The site on this target, a TRCF domain-containing protein from Enterobacteriaceae, posed a problem of mixed chemistry. Its largely helical surface set leucines, a valine and a tyrosine among charged and polar side chains. A binder had to cover the greasy parts while giving the polar groups partners to replace the water it displaced.

Target sequence: PALIPEDYLPDVHARLILYKRIANAPDEEGLRELQVEMIDRFGLLPDPAKNLMRLTLLKLQAEKLGILKVDAGPQGGRIEFAADTQVDPLVG

Starting nanobody (VHH): QVQLVESGGGLVQPGGRLRLSCAASGFPFPPPVSQWYRQSPGTERELVAAIIGIGDPTDYGDSVKGRFTISRDNAKTTVYLEMNSLKPEDTATYYCSADLNAIDYWGRGTQVTVSS

Co-folded model of the target and the binder:
Amino acid sequence: PALIPEDYLPDVHARLILYKRIANAPDEEGLRELQVEMIDRFGLLPDPAKNLMRLTLLKLQAEKLGILKVDAGPQGGRIEFAADTQVDPLVG
Amino acid sequence: QVQLVESGGGLVQPGGRLRLSCAASGFPFPPPVSQWYRQSPGTERELVAAIIGIGDPTDYGDSVKGRFTISRDNAKTTVYLEMNSLKPEDTATYYCSADLNAIDYWGRGTQVTVSS
């Protein structure tokens, strides 16, 4: 499961605030900083909370990739963006 | 425009059940967080239930845990609150809320009255 467990943070209001902050993290760095804050305040993340962070990170990466594909690959472009090396300015 | 419209409230006897609906429009669904809150006259607004857009975890206020269930139908862009084993203490105006970009949007509310 991907959630903030009750025994990690018993106060439902605090969990809801964190859910909102996680969902509204602007980028991977913001999410990482939030994870550090949680560890500092509440302790090491249990597995369900790690899963929530992984899914959120995946969502952020998917949004960047979706934007990148639209910007870099016109329709009719092959899979060069992902499979070939002809033009890929963001390989770095 | 963001709209959240609650329905399904009414008068019910103790031990009864109701299902509230929150029809959403004007934003990509589901939002990051959807919530139900309630408020009785003279009291502070109380969190009832929440469902998270990532992974669909749910959370509940202590006073309703085990009796209420939040759920979501993405095709109908609607959030639900199933209320079972209703008590007079559940009497309140119930509000649907959605978090979009760290701003909470609210519906007008629907009245639930539990009385014998």
């Amino acid at each position: 499961p991907a959630l903030i467990p009750e025994d990690y943070l018993p106060d439902v209001h605090a969990r809801l605030i964190l859910y909102k902050r996680i969902a509204n993290a602007p980028d991977e760095e913001g999410l990482r900083e939030l994870q550090v804050e949680m560890i500092d305040r509440f302790g090491l993340l249990p597995d369900p909370a790690k899963n929530l962070m992984r899914l959120t990170l995946l969502k952020l990466q998917a949004e960047k990739l979706g934007i990148l594909k639209v910007d870099a690959g016109p329709q009719g472009g092959r899979i060069e963006f992902a499979a070939d090396t002809q033009v890929d300015p963001l390989v770095g | 425009q963001v709209q959240l419209v609650e329905s399904g409230g009414g008068l019910v006897q103790p031990g009864g059940r109701l299902r509230l609906s929150c029809a959403a429009s004007g934003f990509p669904f589901p939002p990051p967080v959807s919530q139900w809150y309630r408020q009785s006259p003279g009291t502070e607004r109380e969190l009832v239930a929440a469902i998270i857009g990532i992974g669909d975890p749910t959370d509940y206020g202590d006073s309703v845990k085990g009796r209420f269930t939040i759920s979501r139908d993405n095709a109908k862009t609607t959030v639900y609150l199933e209320m079972n084993s209703l008590k007079p203490e559940d009497t309140a105006t119930y509000y649907c809320s959605a978090d979009l970009n760290a701003i909470d949007y609210w519906g007008r509310g629907t009245q639930v009255t539990v009385s014998s």

Residues were numbered sequentially along each chain, without an antibody numbering scheme. Nothing was measured in the lab: every structure and every effect came from a computed prediction. Each mutation was made on the template, meaning the best design so far, and compared with it.

## Trial 1: P57K

P57, in the binder's CDR2, lay against target L3 and Y19. The predicted binding call for P57K was a large loss. The variant could not be placed on the target with confidence. A flexible, charged lysine probably made a poor substitute for a compact ring on this hydrophobic patch.

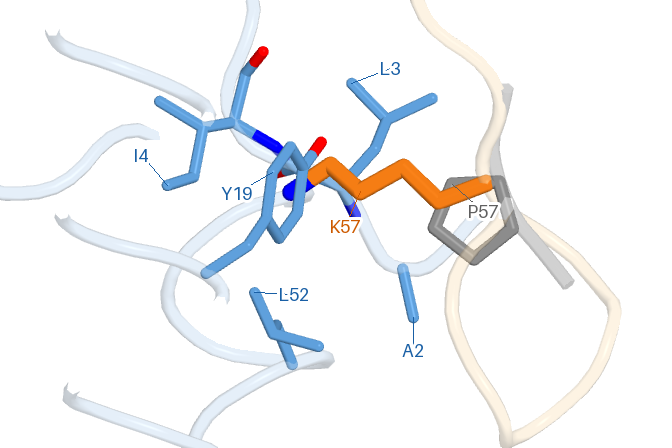
P57K laid onto the template's pose near target L3 and Y19, with the old side chain gray, the new one orange and target residues blue. Only one of the repeated predictions is pictured each time, with dashes for its possible hydrogen bonds; the text follows the consensus of the predictions, so the two can differ.

## Trial 2: D59Q

Binder D59, also in CDR2, touched target V12 and formed a salt bridge with R15. With D59Q, predicted affinity was diminished versus the template. No reliable pose emerged, but a neutral glutamine could not have supplied the charge that paired with the arginine, which was a plausible cause.

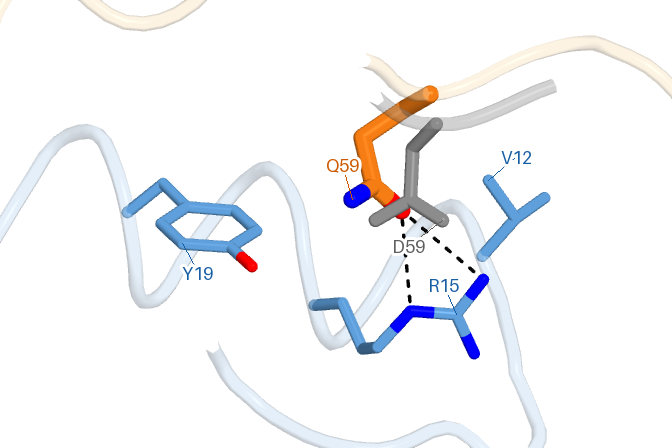
D59Q with target V12, R15 and Y19.

## Trial 3: N101R

N101, in the binder's CDR3, only grazed target N24. N101R produced tighter predicted binding than the template. The arginine likewise just brushed N24, while binder I54 gained a contact with target L52. The loops may have settled differently, though the local contacts did not explain the gain. N101R was carried forward.

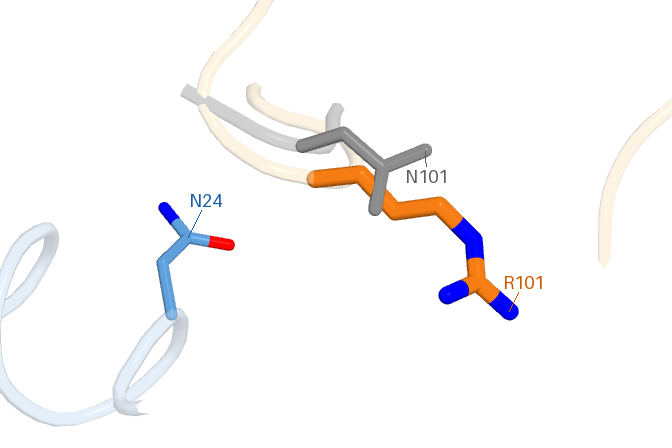
N101R beside target N24.

## Trial 4: I54V

Binder I54, in CDR2, rested against target L52, L55, T56 and K59. The model suggested that I54V left affinity about where it was. The shorter valine kept both leucines but no longer reached T56 or K59, implying that the leucines were the more important partners. The template kept I54.

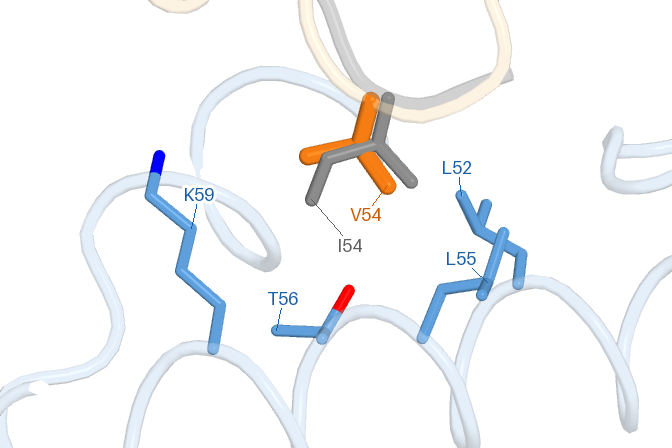
I54V with target L52, L55, T56 and K59.

## Trial 5: I52G

The binder's I52, in CDR2, leaned on target Y19. The computed call for I52G was that binding went sharply down. The model found no dependable pose. Glycine removed the side chain that had covered the tyrosine, and it may also have loosened the loop.

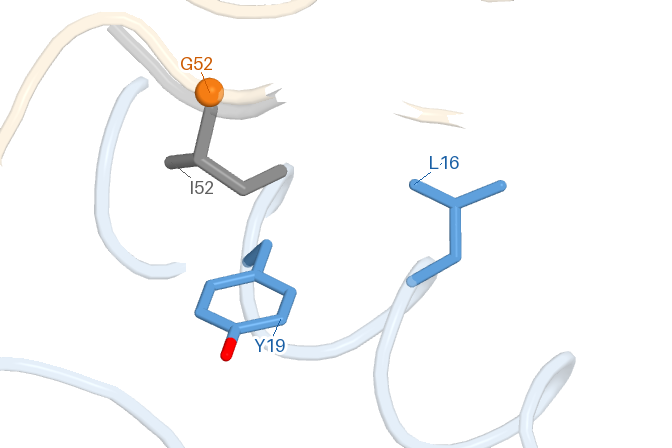
I52G laid onto the template's pose, with target L16 and Y19.

## Trial 6: P32I

P32, in the binder's CDR1, sat against target A23. P32I made for a much worse binder in the prediction. Isoleucine still touched A23, and binder I54 now reached it too, so lost contact was not the explanation. Proline's ring restricts the backbone, and that restraint may have shaped CDR1.

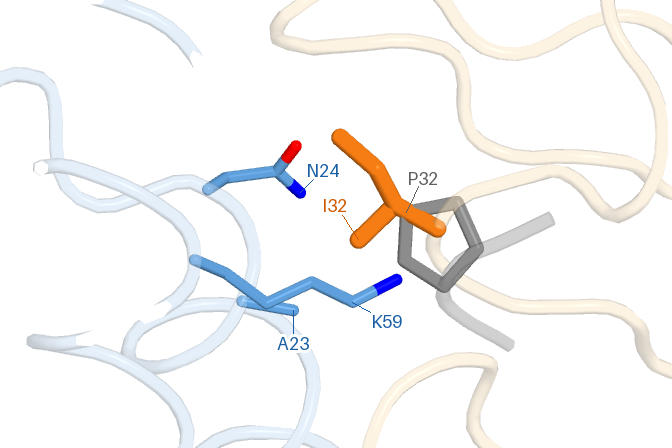
P32I with target A23, N24 and K59.

## Trial 7: D59Q with R101 present

D59Q was tried again, now on the template carrying R101, where binder D59 still met target V12 and paired with R15. The predicted binding call was a loss. This time a pose was available: glutamine hydrogen-bonded to R15 and lay against R15 and Y19. Elsewhere, binder P32 lost target A23 and binder L47 lost target V12. The results on both templates suggested that a neutral hydrogen bond could not stand in for the salt bridge.

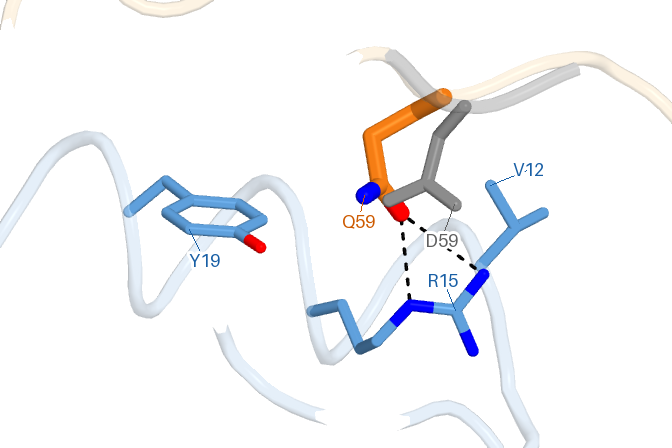
D59Q in the R101 background, with target V12, R15 and Y19.

## Trial 8: P30S

Binder P30, in CDR1, had no consistent contact with the target. Predicted affinity for P30S fell below that of the template. Serine made no lasting contact either, so the interface offered no direct explanation. A more flexible loop was one possibility.

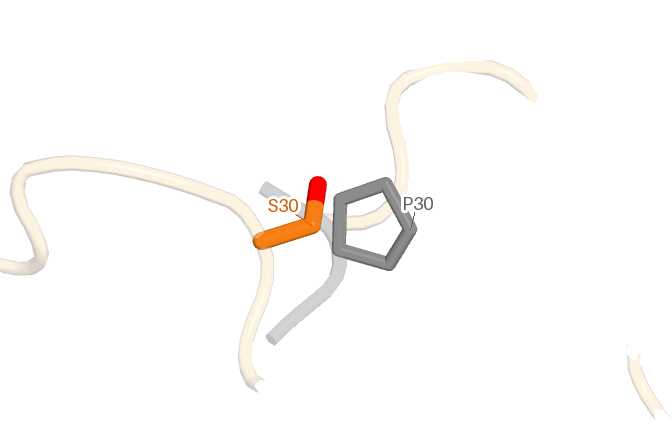
P30S, with no target residue close enough to draw.

## Trial 9: D99N

D99, in the binder's CDR3, lay against target K20 and hydrogen-bonded to N24. Compared with the template, D99N gave tighter modelled binding. Asparagine preserved both interactions with nearly the same shape and no charge. Since binder D104 already paired with K20, a neutral amide may have been cheaper to bury than another carboxylate. D99N joined N101R in the template.

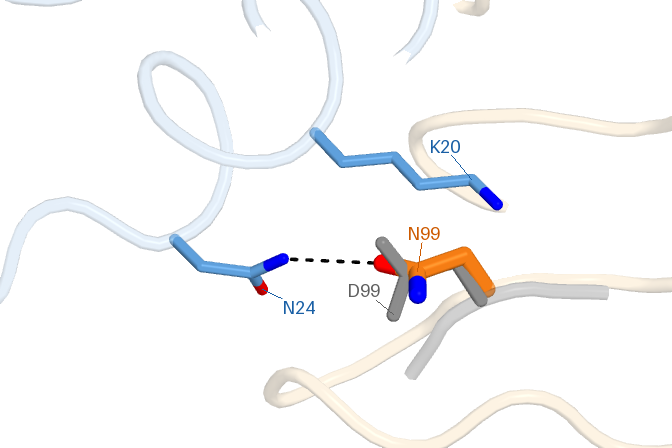
D99N with target K20 and N24.

## Trial 10: P31I

Binder P31, in CDR1, made no regular contact with the target. The model suggested that P31I left affinity higher than before. Isoleucine also stayed clear of the target, and some packing was lost, between binder P32 and target A23, binder V33 and target Y19, and binder A102 and target N24. These contacts did not account for the improvement, which may have come from loop shape. P31I was carried forward.

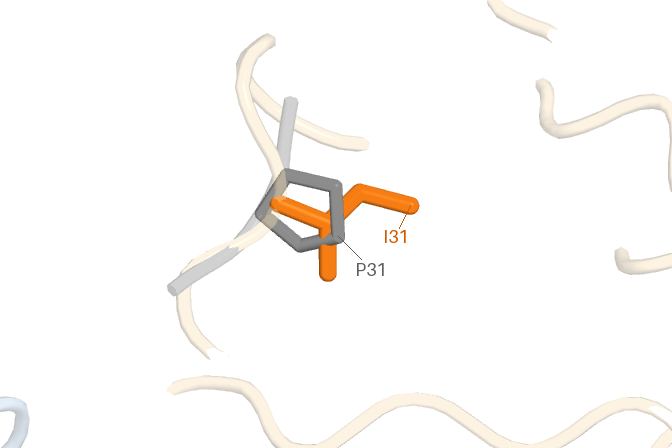
P31I, with no target residue within drawing range.

## Trial 11: I52L

Binder I52 still rested on target Y19. For I52L, the call was that predicted binding dropped steeply. Leucine touched Y19 and also target L52, but its neighbours rearranged. Binder I54 lost target L52, P57 traded target Y19 for A2, and D59 traded target V12 for Y19. Binder D62 also came close to the like-charged target E6. Together with I52G, this suggested that the position needed isoleucine's particular shape, branched next to the backbone.

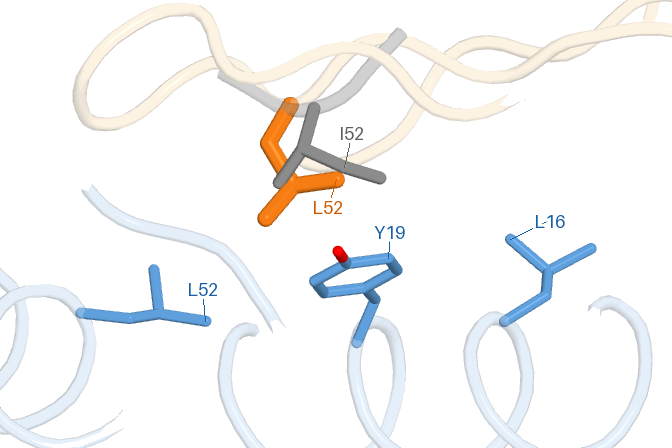
I52L with target L16, Y19 and L52.

## Trial 12: P32N

In this template, binder P32 only skimmed target A23. P32N was predicted to make a far worse binder. Asparagine pressed against A23 and hydrogen-bonded to target N24, while the backbone of binder A102 lost its own bond to N24. Competition for N24 may have contributed, but the similar result with isoleucine pointed to the missing proline.

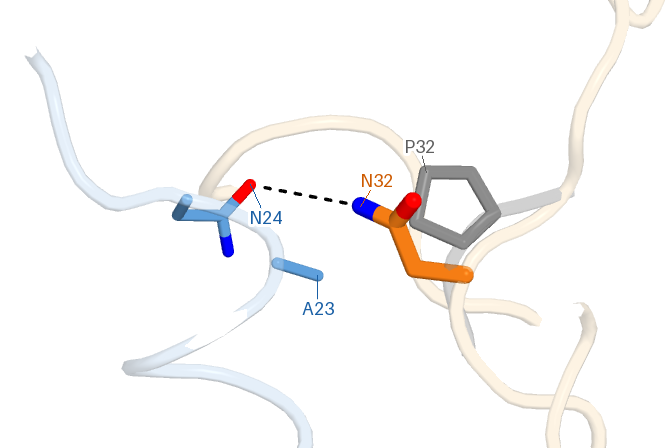
P32N with target A23 and N24.

## Trial 13: P32L

P32L replaced the same binder proline, with its marginal contact to target A23. The computed binding call was a large loss. Leucine made fuller contact with A23, and binder D62 approached target E6, an unfavourable pairing of acids. Extra hydrophobic contact apparently could not make up for the proline's backbone restraint.

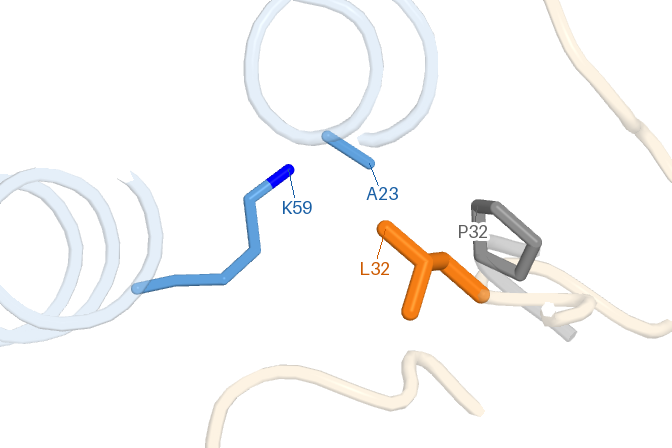
P32L with target A23 and K59, the template laid onto the variant's pose.

## Trial 14: D104E

D104, in the binder's CDR3, formed a salt bridge with target K20. With D104E, predicted affinity was greatly diminished. Glutamate kept the bridge, but target N24 lost its hydrogen bonds to binder N99 and to the backbone of R101. The extra methylene probably shifted CDR3, preserving the charge pair at the expense of the neighbouring polar contacts.

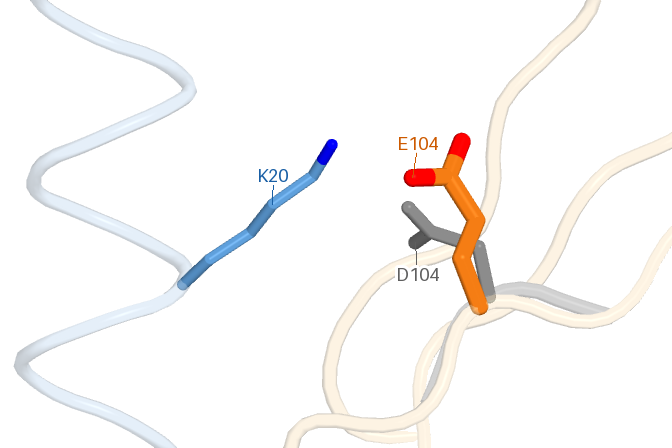
D104E with target K20.

## Trial 15: N99I

Binder N99 touched target K20 and hydrogen-bonded to N24. N99I produced much looser predicted binding than the template. Its position on the target was left uncertain. Unlike aspartate and asparagine, isoleucine has no side-chain group that can bond to N24, and its branched bulk probably fitted poorly in this polar spot.

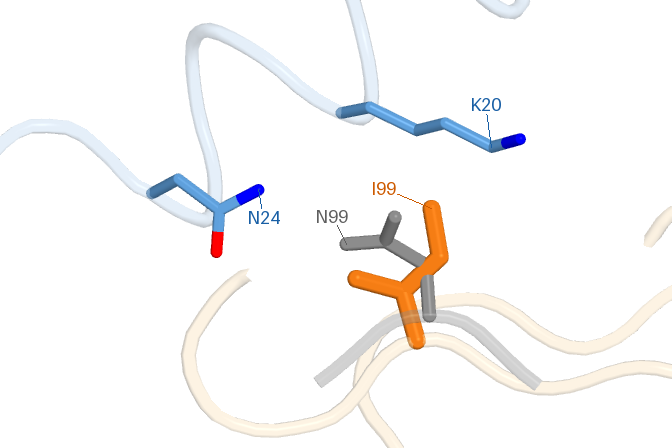
N99I laid onto the template's pose, with target K20 and N24.

## Trial 16: P32V

P32V put a small branched residue where the binder's proline lightly met target A23. The model suggested that this left affinity far lower than before. Valine only brushed target A23 and K59, while binder I54 lost target L52 and binder P57 lost target Y19. Small, large and polar replacements had all fared alike, supporting a structural role for proline that may have extended to the seating of CDR2.

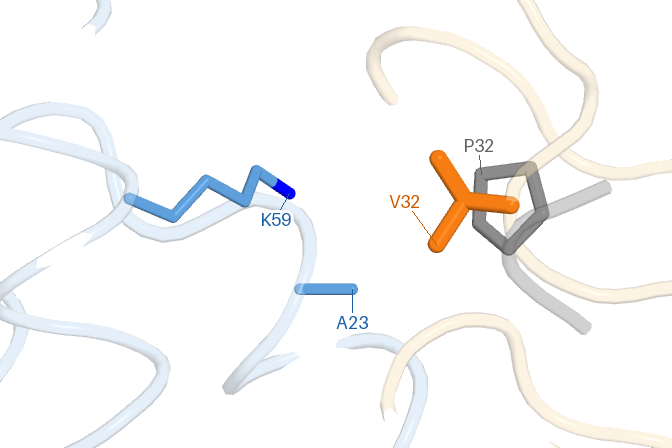
P32V with target A23 and K59.

## The final design

The best design was the template from trial 10, carrying P31I, D99N and N101R. It was predicted to bind far better than the starting nanobody, and its interface was modelled with confidence.

Final sequence: QVQLVESGGGLVQPGGRLRLSCAASGFPFPIPVSQWYRQSPGTERELVAAIIGIGDPTDYGDSVKGRFTISRDNAKTTVYLEMNSLKPEDTATYYCSANLRAIDYWGRGTQVTVSS

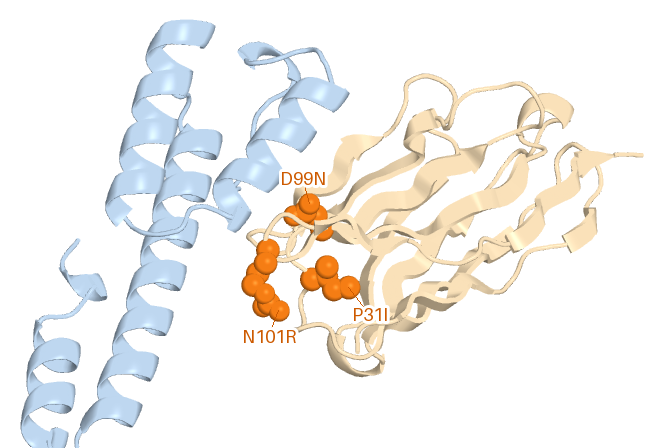
The whole final complex, with the target pale blue, the binder pale orange and side chains that differ from the start as orange spheres.

## What the target wanted

The predictions favoured closely fitted nonpolar side chains in CDR2: binder I52 against target Y19, P57 against L3 and Y19, and isoleucine or valine at 54 against L52 and L55. Binder L47 covered target V12, H13 and L16, and A50 also met L16, though neither position was varied.

On the polar side, the model preferred aspartate at binder 59 for target R15, aspartate at 104 for K20, and a neutral asparagine at 99 for N24. Backbone bonds from binder R101 and A102 also held N24. Binder V33 and Q35 met target K20, and K65 paired with target E6, all untested by mutation. Isoleucine at binder 31 and arginine at 101 were favoured for reasons the contacts left unclear.

The predictions argued against replacing binder P32 or, less strongly, P30. They also disfavoured shrinking or reshaping I52, putting lysine at 57, neutralising D59, lengthening D104 and making position 99 hydrophobic. Added contacts did not by themselves improve predicted binding, and side-chain fit and loop shape appeared to matter more.